# A nanobody against an EfeO-type cupredoxin-like domain

A phenylalanine sits in a loop of the target, with a glutamate beside it, a methionine close by and more glutamates on neighbouring strands. This part oily, part acidic site belongs to an EfeO-type cupredoxin-like domain-containing protein from Pseudomonadota. The binder is a nanobody of 120 residues.

Target sequence: MKRAWLMVLALGLASANVLAEELPVYRLELKDGKLNPARLQVAAGKKFKIELVNSGKTPVEFESTPLRKEKVLGPGADSFVVIQPLSPGEYKFFDEFHMATAQGVIVAK

Starting nanobody: QVQLQESGGGLVQAGGSLRLSCAASGSSARRRAFGWYRQAPGKEREFVAGISSRGRTVYADSVKGRFTISRDNDTVYLQMNSLKPEDTAVYYCAALPQEGQRYGGPENYWGQGTQVTVSS

Structure prediction before any mutation:
């Protein structure tokens, strides 16, 4: 008599769905010298992505000296930057093509 | 303050080339971003090409692949190839505010412009 070993770990298929999304994503709109938002709150201690959108008719830039990042976008373009984990604090950024109005800060908490 | 003088405009046949120059003088000129803008009769001034203080370039879609912005210390250039009649305009050089500029200060310094005319 052969006993069915069909119980061999068929119940062990509680699959852990691996979440593909571990990278926080934030959005920054740059429009002809307007920043939205001008203060961007991010989680400290985690690598993250900022999606950049130029919805205007002029060039824009995300530039941050403390983060060593610079990304230039033509009118109507989209792009992104990936930023290494930050210690809690404030990290200035600016749009060099609209410096008089387009100065902002990333706030890591 | 920054003073800007454009040169190199003129009359050229369609398909031809011109090289515009923008001589920048004044304090901190080399630490600025620069742009070329143009204005055709009856139209708004539009962006053509830009170069950041660190040398990254950006172009309007209408000129990509035909125009090249570059800089050499205090001079900014616009090489214009494969010119079309719709490129006819007054071309302006602009020096943009430098890093550290006070919020709400003057935005741009502008040159007087140079005429580019492209005949068919």
């Amino acid at each position: 008599m052969k006993r069915a070993w069909l119980m061999v770990l068929a119940l062990g298929l509680a699959s852990a769905n691996v979440l593909a999304e571990e990278l926080p994503v934030y959005r920054l709109e740059l429009k002809d010298g307007k920043l939205n938002p001008a203060r961007l709150q991010v989680a400290a201690g985690k690598k993250f992505k900022i999606e950049l959108v130029n919805s205007g008719k002029t060039p824009v830039e995300f530039e941050s000296t403390p983060l060593r990042k610079e990304k230039v976008l033509g009118p109507g373009a989209d792009s992104f930057v990936v930023i290494q984990p930050l210690s809690p604090g404030e990290y200035k950024f600016f749009d060099e093509f609209h410096m008089a109005t387009a100065q902002g800060v990333i706030v890591a908490k | 303050q920054v003073q800007l003088q454009e040169s190199g405009g003129g009359l050229v046949q369609a398909g031809g080339s011109l090289r515009l120059s923008c001589a920048a003088s004044g304090s901190s000129a080399r630490r600025r971003a620069f742009g070329w803008y143009r204005q055709a009769p009856g139209k708004e001034r539009e962006f053509v090409a830009g170069i950041s203080s660190r040398g990254r370039t950006v172009y309007a879609d209408s000129v990509k692949g035909r125009f090249t912005i570059s800089r050499d210390n205090d001079t900014v250039y616009l090489q214009m190839n494969s010119l079309k009649p719709e490129d006819t305009a007054v071309y302006y050089c602009a020096a943009l505010p430098q890093e550290g500029q006070r919020y709400g200060g003057p935005e741009n310094y502008w040159g007087q412009g140079t005429q580019v005319t492209v005949s068919s």

Residues are numbered sequentially along each chain, not by an antibody scheme. All structures and binding changes described here are computed predictions, not laboratory measurements.

At the start, the binder's CDR2 loop meets target Glu63, Glu70, Val72 and Glu96. Ala33 in CDR1 rests on target Glu96 and Phe97, while CDR3 runs past target Met99. Each mutant is made from, and compared with, the baseline, meaning the best design so far.

## Ser52 to Phe

With Phe replacing Ser52, the nanobody is predicted to bind far worse. In CDR2, the serine hydrogen-bonds to target Glu70. The mutant cannot be placed reliably, but a bulky ring without a hydroxyl probably suits this spot poorly. The baseline keeps Ser52.

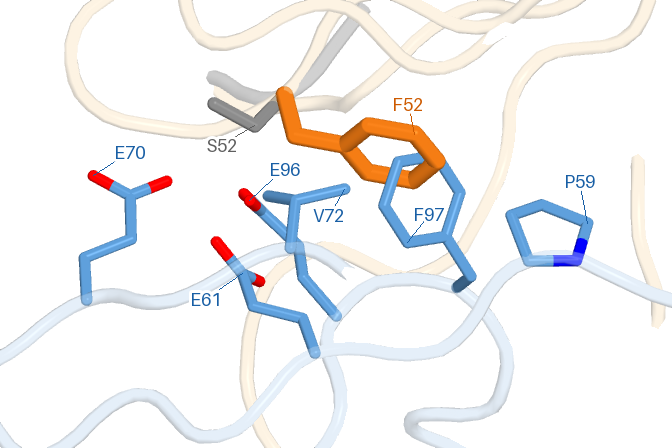
Ser52 to Phe, laid onto the earlier pose near target Glu70 and Phe97, with the old side chain gray, the new one orange and target residues blue. Each close-up shows one of several predicted models, with close polar atoms joined by dashes; the description keeps to bonds found in a majority of the models.

## Arg102 to Leu and Tyr103 to Phe

There is reason to expect that Arg102 to Leu with Tyr103 to Phe makes binding neither stronger nor weaker. In CDR3, the arginine grazes target Ala100 and the tyrosine rests on target Thr101. Neither replacement holds a contact, suggesting that these interactions add little. The baseline stands.

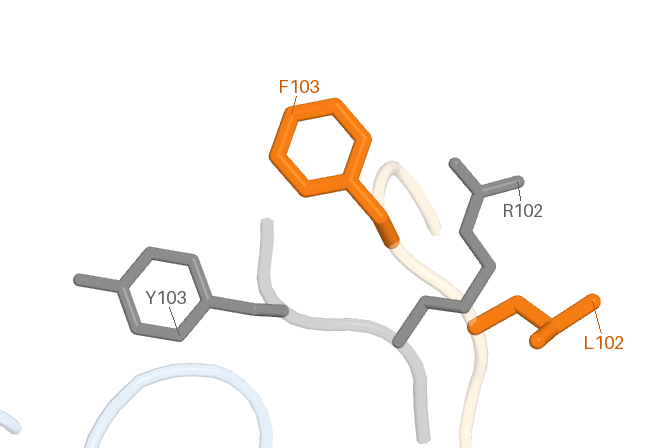
Arg102 to Leu and Tyr103 to Phe, with the old binder laid onto the new pose and no target residue near enough to draw.

## Tyr103 to Pro

In this model, Tyr103 to Pro appears to leave binding no better or worse. Packing against target Thr101 disappears, so this baseline seems not to need an aromatic ring here. The proline is not kept.

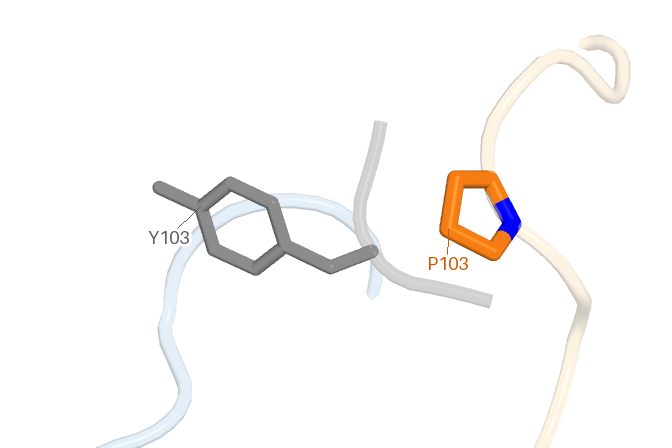
Tyr103 to Pro, with the old binder laid onto the new pose and no target residue in range.

## Tyr103 to Arg

With Arg in place of Tyr103, predicted binding stays about the same. The arginine gives up target Thr101, lies against target Gln103 and hydrogen-bonds to its backbone. The trade appears even, and the baseline is unchanged.

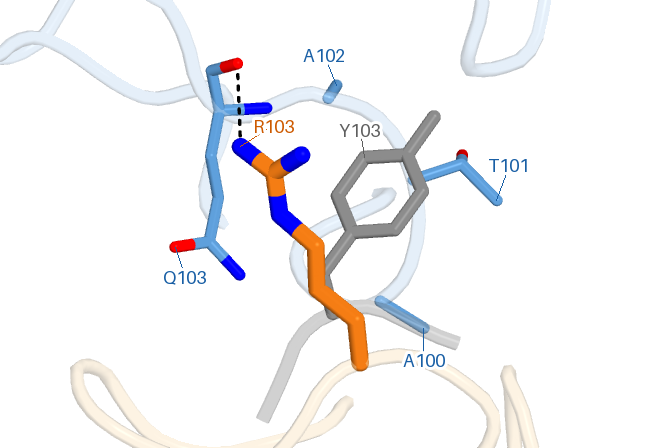
Tyr103 to Arg beside target Thr101 and Gln103.

## Arg102 to Ser and Tyr103 to Arg

Arg102 to Ser with Tyr103 to Arg is expected to make little difference to binding. The serine skims target Gln103 instead of Ala100, and the new arginine hydrogen-bonds to the target backbone at Thr101 and Gln103. These polar contacts bring no evident gain, and neither substitution is kept.

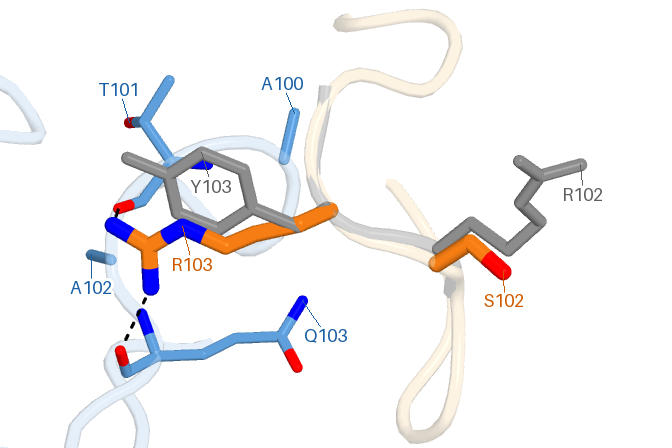
Arg102 to Ser and Tyr103 to Arg beside target Ala100 through Gln103.

## Ser52 to Thr

As modelled, Ser52 to Thr leaves the nanobody better at binding. Threonine preserves the hydrogen bond to target Glu70 and adds packing against target Phe97, which binder Val58 now also reaches. CDR3 loses contacts with target Phe94, Thr101 and Gln103.

A hydroxyl for the carboxylate and a methyl for the ring plausibly suit this boundary between acidic and oily surfaces, without the bulk of phenylalanine. This mutant becomes the baseline.

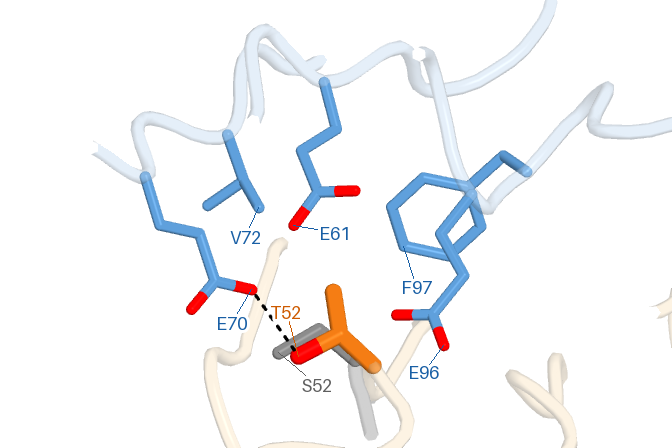
Ser52 to Thr among target Glu70, Val72 and Phe97.

## Arg56 to Gly and Gln98 to Leu

With Arg56 to Gly and Gln98 to Leu in place, predicted binding is worse. The CDR2 arginine lies across target Glu70 and Val72 and forms a salt bridge with the glutamate, whereas glycine scarcely reaches either. In CDR3, the leucine remains at the fringe of target Met99, like the glutamine, and also brushes Ala100. The lost arginine contacts are a possible cause, though this pair alone cannot show it. Both substitutions are dropped.

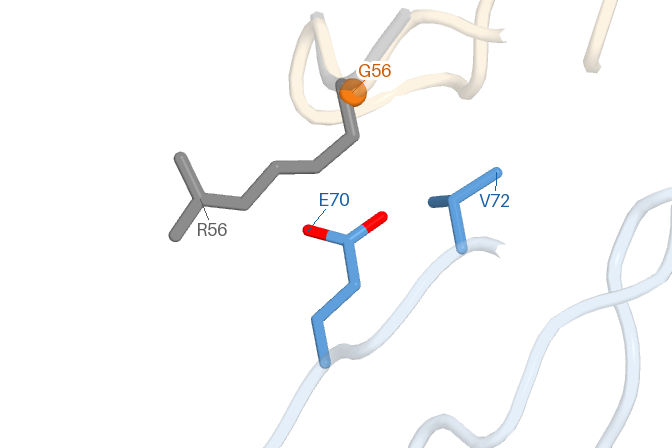
Arg56 to Gly beside target Glu70 and Val72.

## Arg56 to Gly

There is reason to expect that Arg56 to Gly alone makes binding far weaker. The salt bridge to target Glu70 and the packing on target Val72 vanish, with no side chain left to replace them. By comparison, binder Leu98 may have softened the loss in the previous mutant. Arg56 stays.

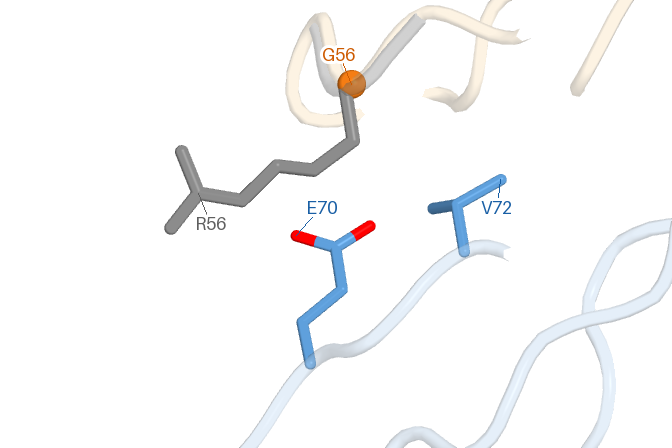
Arg56 to Gly as a single substitution, with target Glu70 and Val72.

## Arg54 to Gln and Pro97 to Val

In this model, Arg54 to Gln with Pro97 to Val appears to improve binding. The glutamine in CDR2 lies against target Glu70, as the arginine does. The valine in CDR3 holds no lasting contact, where proline skims the target loop around Phe97.

The larger changes occur elsewhere. Binder Arg32 gains a salt bridge to target Glu96, binder Leu96 moves from target Phe97 to Met99, and binder Tyr103 also settles on that methionine. The benefit may come from this rearrangement, but neither substitution can be credited alone. Both join Thr52 in the new baseline.

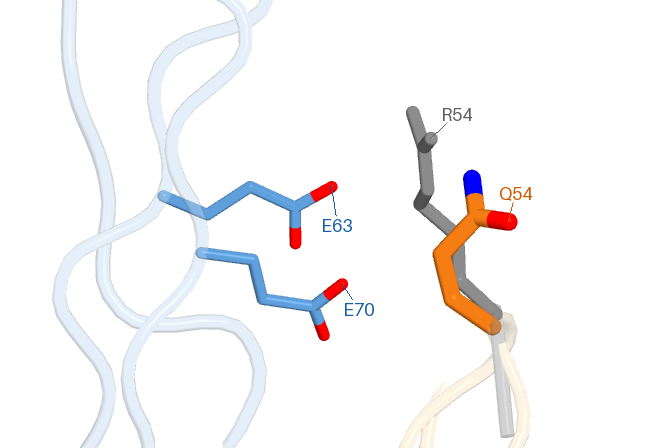
Arg54 to Gln near target Glu63 and Glu70.

## Pro106 to Tyr

With Tyr replacing Pro106, the nanobody is predicted to bind about as well. The CDR3 proline only grazes target Phe97. Tyrosine covers target Met99 and Ala100, but binder Tyr103 loses its hold on the methionine, so one ring seems simply to stand in for another. The baseline keeps Pro106.

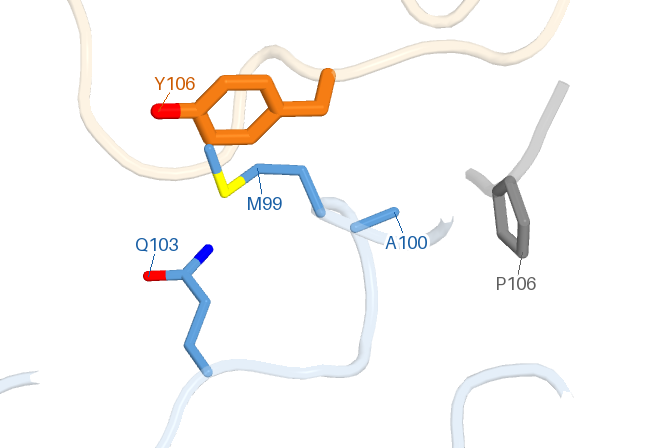
Pro106 to Tyr near target Met99 and Ala100, with the old binder laid onto the new pose.

## Arg32 to Lys

Arg32 to Lys is expected to weaken binding. The CDR1 arginine lies against target Glu96 and forms a salt bridge with it, while lysine finds no stable partner. Positive charge alone seems insufficient, perhaps because the contact needs arginine's reach and broad guanidinium group. Arg32 is retained.

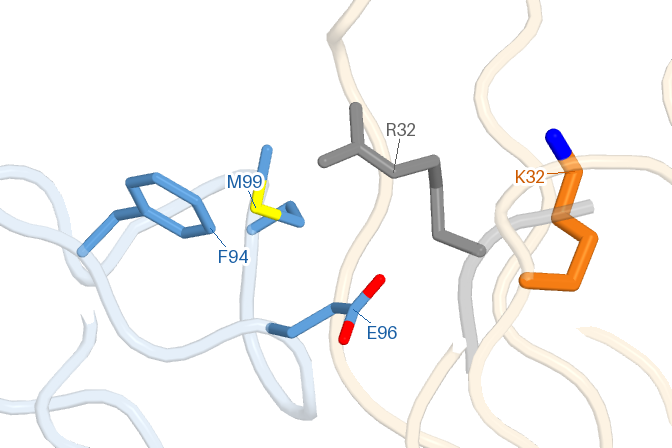
Arg32 to Lys near target Phe94, Glu96 and Met99.

## Gly50 to Val

As modelled, Gly50 to Val leaves the nanobody far worse at binding. This CDR2 glycine lies just within reach of target Phe97. The mutant has no reliable pose, so crowding by the branched side chain is only an inference. Gly50 remains.

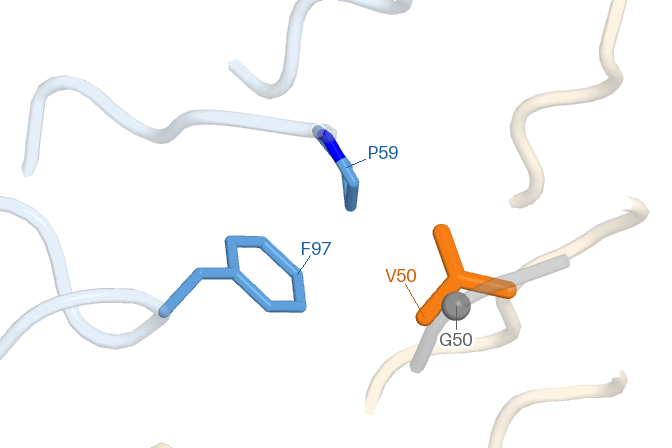
Gly50 to Val near target Pro59 and Phe97.

## Tyr103 to Arg on the current baseline

With Arg now replacing Tyr103, predicted binding is worse. The tyrosine covers target Met99 and Ala100, whereas arginine makes no persistent contact. Binder Arg32 loses its salt bridge, and binder Leu96 slips from target Met99 back to Phe97.

The same substitution is neutral in the starting design, so the ring has probably become important through its new placement on the methionine. Tyr103 stays.

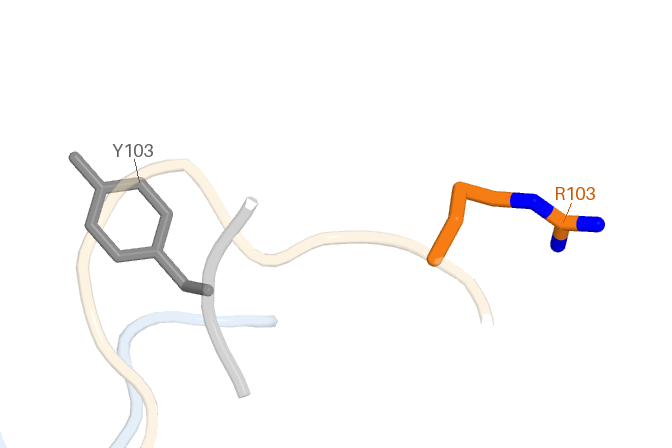
Tyr103 to Arg, with the old binder laid onto the new pose and no target residue close enough to show.

## Ser53 to Tyr

There is reason to expect that Ser53 to Tyr makes binding far weaker. This CDR2 serine hydrogen-bonds to target Glu96 through both backbone and side chain. Tyrosine keeps only the backbone bond, presumably because its hydroxyl sits too far out, and binder Leu96 and Tyr103 leave target Met99. The mutant is set aside.

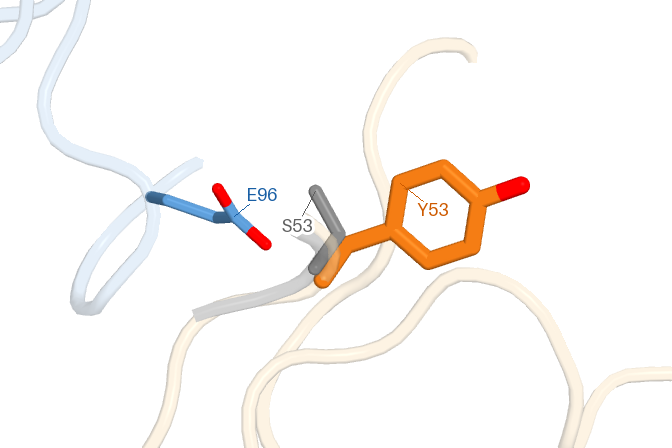
Ser53 to Tyr beside target Glu96.

## Thr52 to Lys

In this model, Thr52 to Lys appears to leave binding far worse. In place of threonine's hydrogen bond, lysine forms salt bridges with target Glu61, Glu63, Glu70 and Glu96. However, the pose shifts: binder Ala33 comes away from target Glu96 and Phe97, and binder Ser53 loses its backbone bond. Matching the charge apparently cannot repay the cost of fitting in a long side chain. Thr52 is retained.

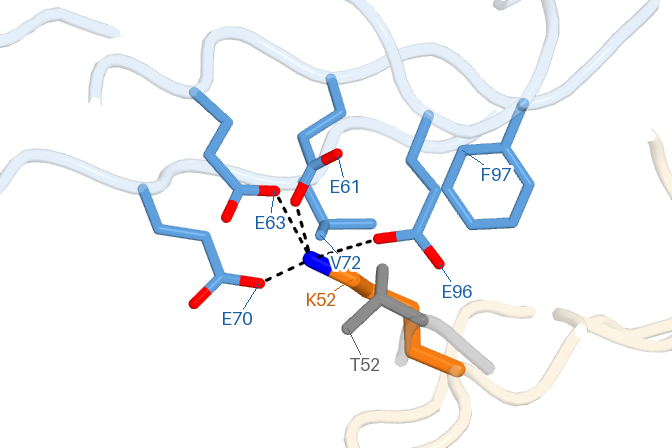
Thr52 to Lys among target Glu61, Glu63, Glu70, Glu96 and Phe97.

## Ile51 to Met and Ser53 to Val

With Ile51 to Met and Ser53 to Val in place, the nanobody is predicted to bind far worse. Either residue at binder position 51 merely brushes target Phe97. Valine keeps the backbone bond to target Glu96 but offers hydrocarbon instead of a hydroxyl, and the salt bridge from binder Arg32 disappears. This fits a need for serine, although the methionine may contribute. Neither is kept.

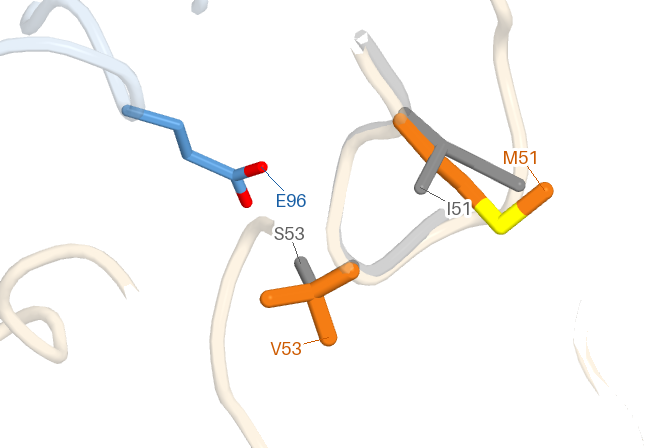
Ile51 to Met and Ser53 to Val, with target Glu96.

## Tyr103 to Ile

Tyr103 to Ile is expected to weaken binding greatly. Isoleucine loses target Met99 and hardly reaches Ala100. The pose shifts, breaking the salt bridges from binder Arg32 to target Glu96 and from binder Glu44 to target Lys57. Hydrophobicity without the ring's reach and shape seems inadequate. The baseline stands.

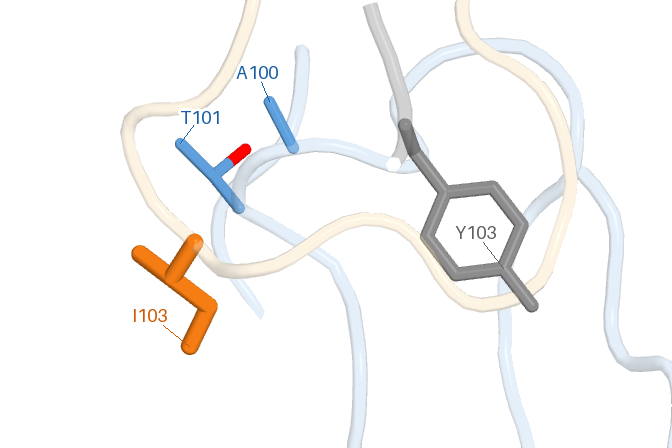
Tyr103 to Ile near target Ala100 and Thr101, with the old binder laid onto the new pose.

## Arg32 to Asn and Pro106 to Tyr

As modelled, Arg32 to Asn with Pro106 to Tyr leaves binding far worse. The short, neutral asparagine cannot form the salt bridge to target Glu96. The new tyrosine takes over target Met99 from binder Tyr103, and the pose moves. Because Pro106 to Tyr alone is neutral, losing the arginine is the likelier cause. Both are dropped.

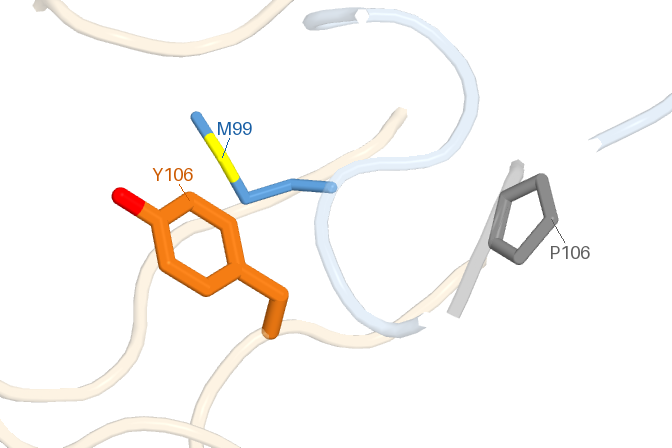
Pro106 to Tyr beside target Met99, with the old binder laid onto the new pose.

## Arg56 to Ser and Pro106 to Tyr

With Arg56 to Ser and Pro106 to Tyr in place, predicted binding is about the same. In this baseline the arginine rests on target Val72. Serine preserves that contact and hydrogen-bonds to target Glu70, which may explain why it is tolerated here while glycine fares poorly in the earlier baseline. The new tyrosine again replaces binder Tyr103 on target Met99, and binder Arg32 loses its salt bridge. Gains and losses seem to balance, and the baseline is unchanged.

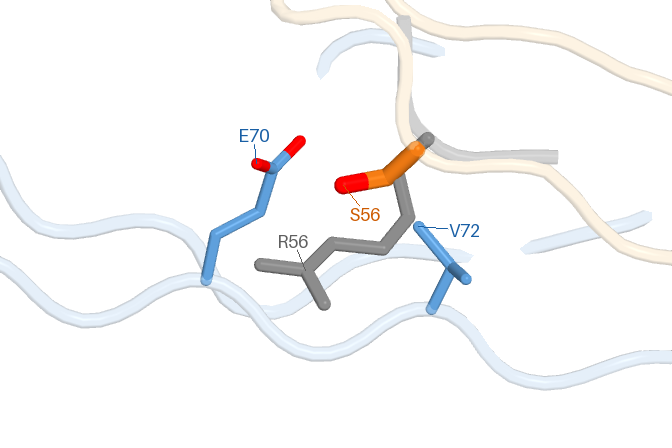
Arg56 to Ser beside target Glu70 and Val72.

## What this target wants from a binder

The best design carries Ser52 to Thr, Arg54 to Gln and Pro97 to Val. It is predicted to bind far better than the start, with moderate confidence in the modelled interface.

Final nanobody: QVQLQESGGGLVQAGGSLRLSCAASGSSARRRAFGWYRQAPGKEREFVAGITSQGRTVYADSVKGRFTISRDNDTVYLQMNSLKPEDTAVYYCAALVQEGQRYGGPENYWGQGTQVTVSS

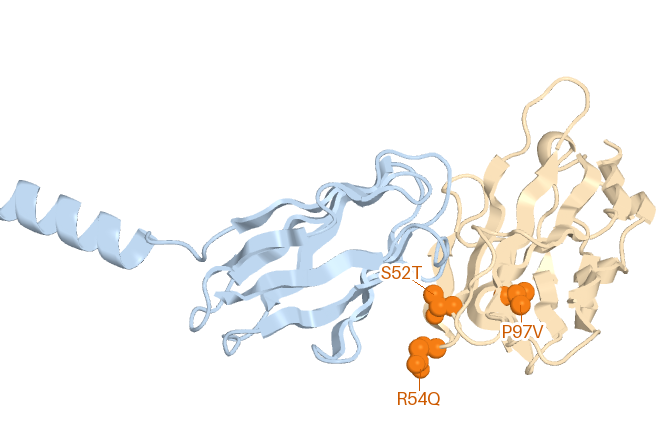
The final complex, with the target pale blue, the binder pale orange and the side chains that differ from the start as orange spheres.

The predictions favor small, precisely placed side chains in CDR2: threonine at 52 to serve both target Glu70 and Phe97, serine at 53 to hydrogen-bond to target Glu96, and glycine at 50. Position 56 appears to need a side chain that reaches target Val72. Glutamine at 54 and valine at 97 are supported only as a pair.

Around this centre, they favor arginine at 32 against target Glu96 and tyrosine at 103, alongside binder Leu96, against target Met99. Binder Ala33, Phe47 and Val58 supply further packing and binder Glu44 pairs with target Lys57, though these positions are untested.

The predictions disfavor bulky residues at 50, 52 and 53, glycine at 56, and lysine or asparagine at 32. They also disfavor arginine or isoleucine at 103 once its ring lies on the target methionine. Even on this acidic surface, they favor preserving the close fit around target Glu96 and Phe97 over adding salt bridges that disturb it.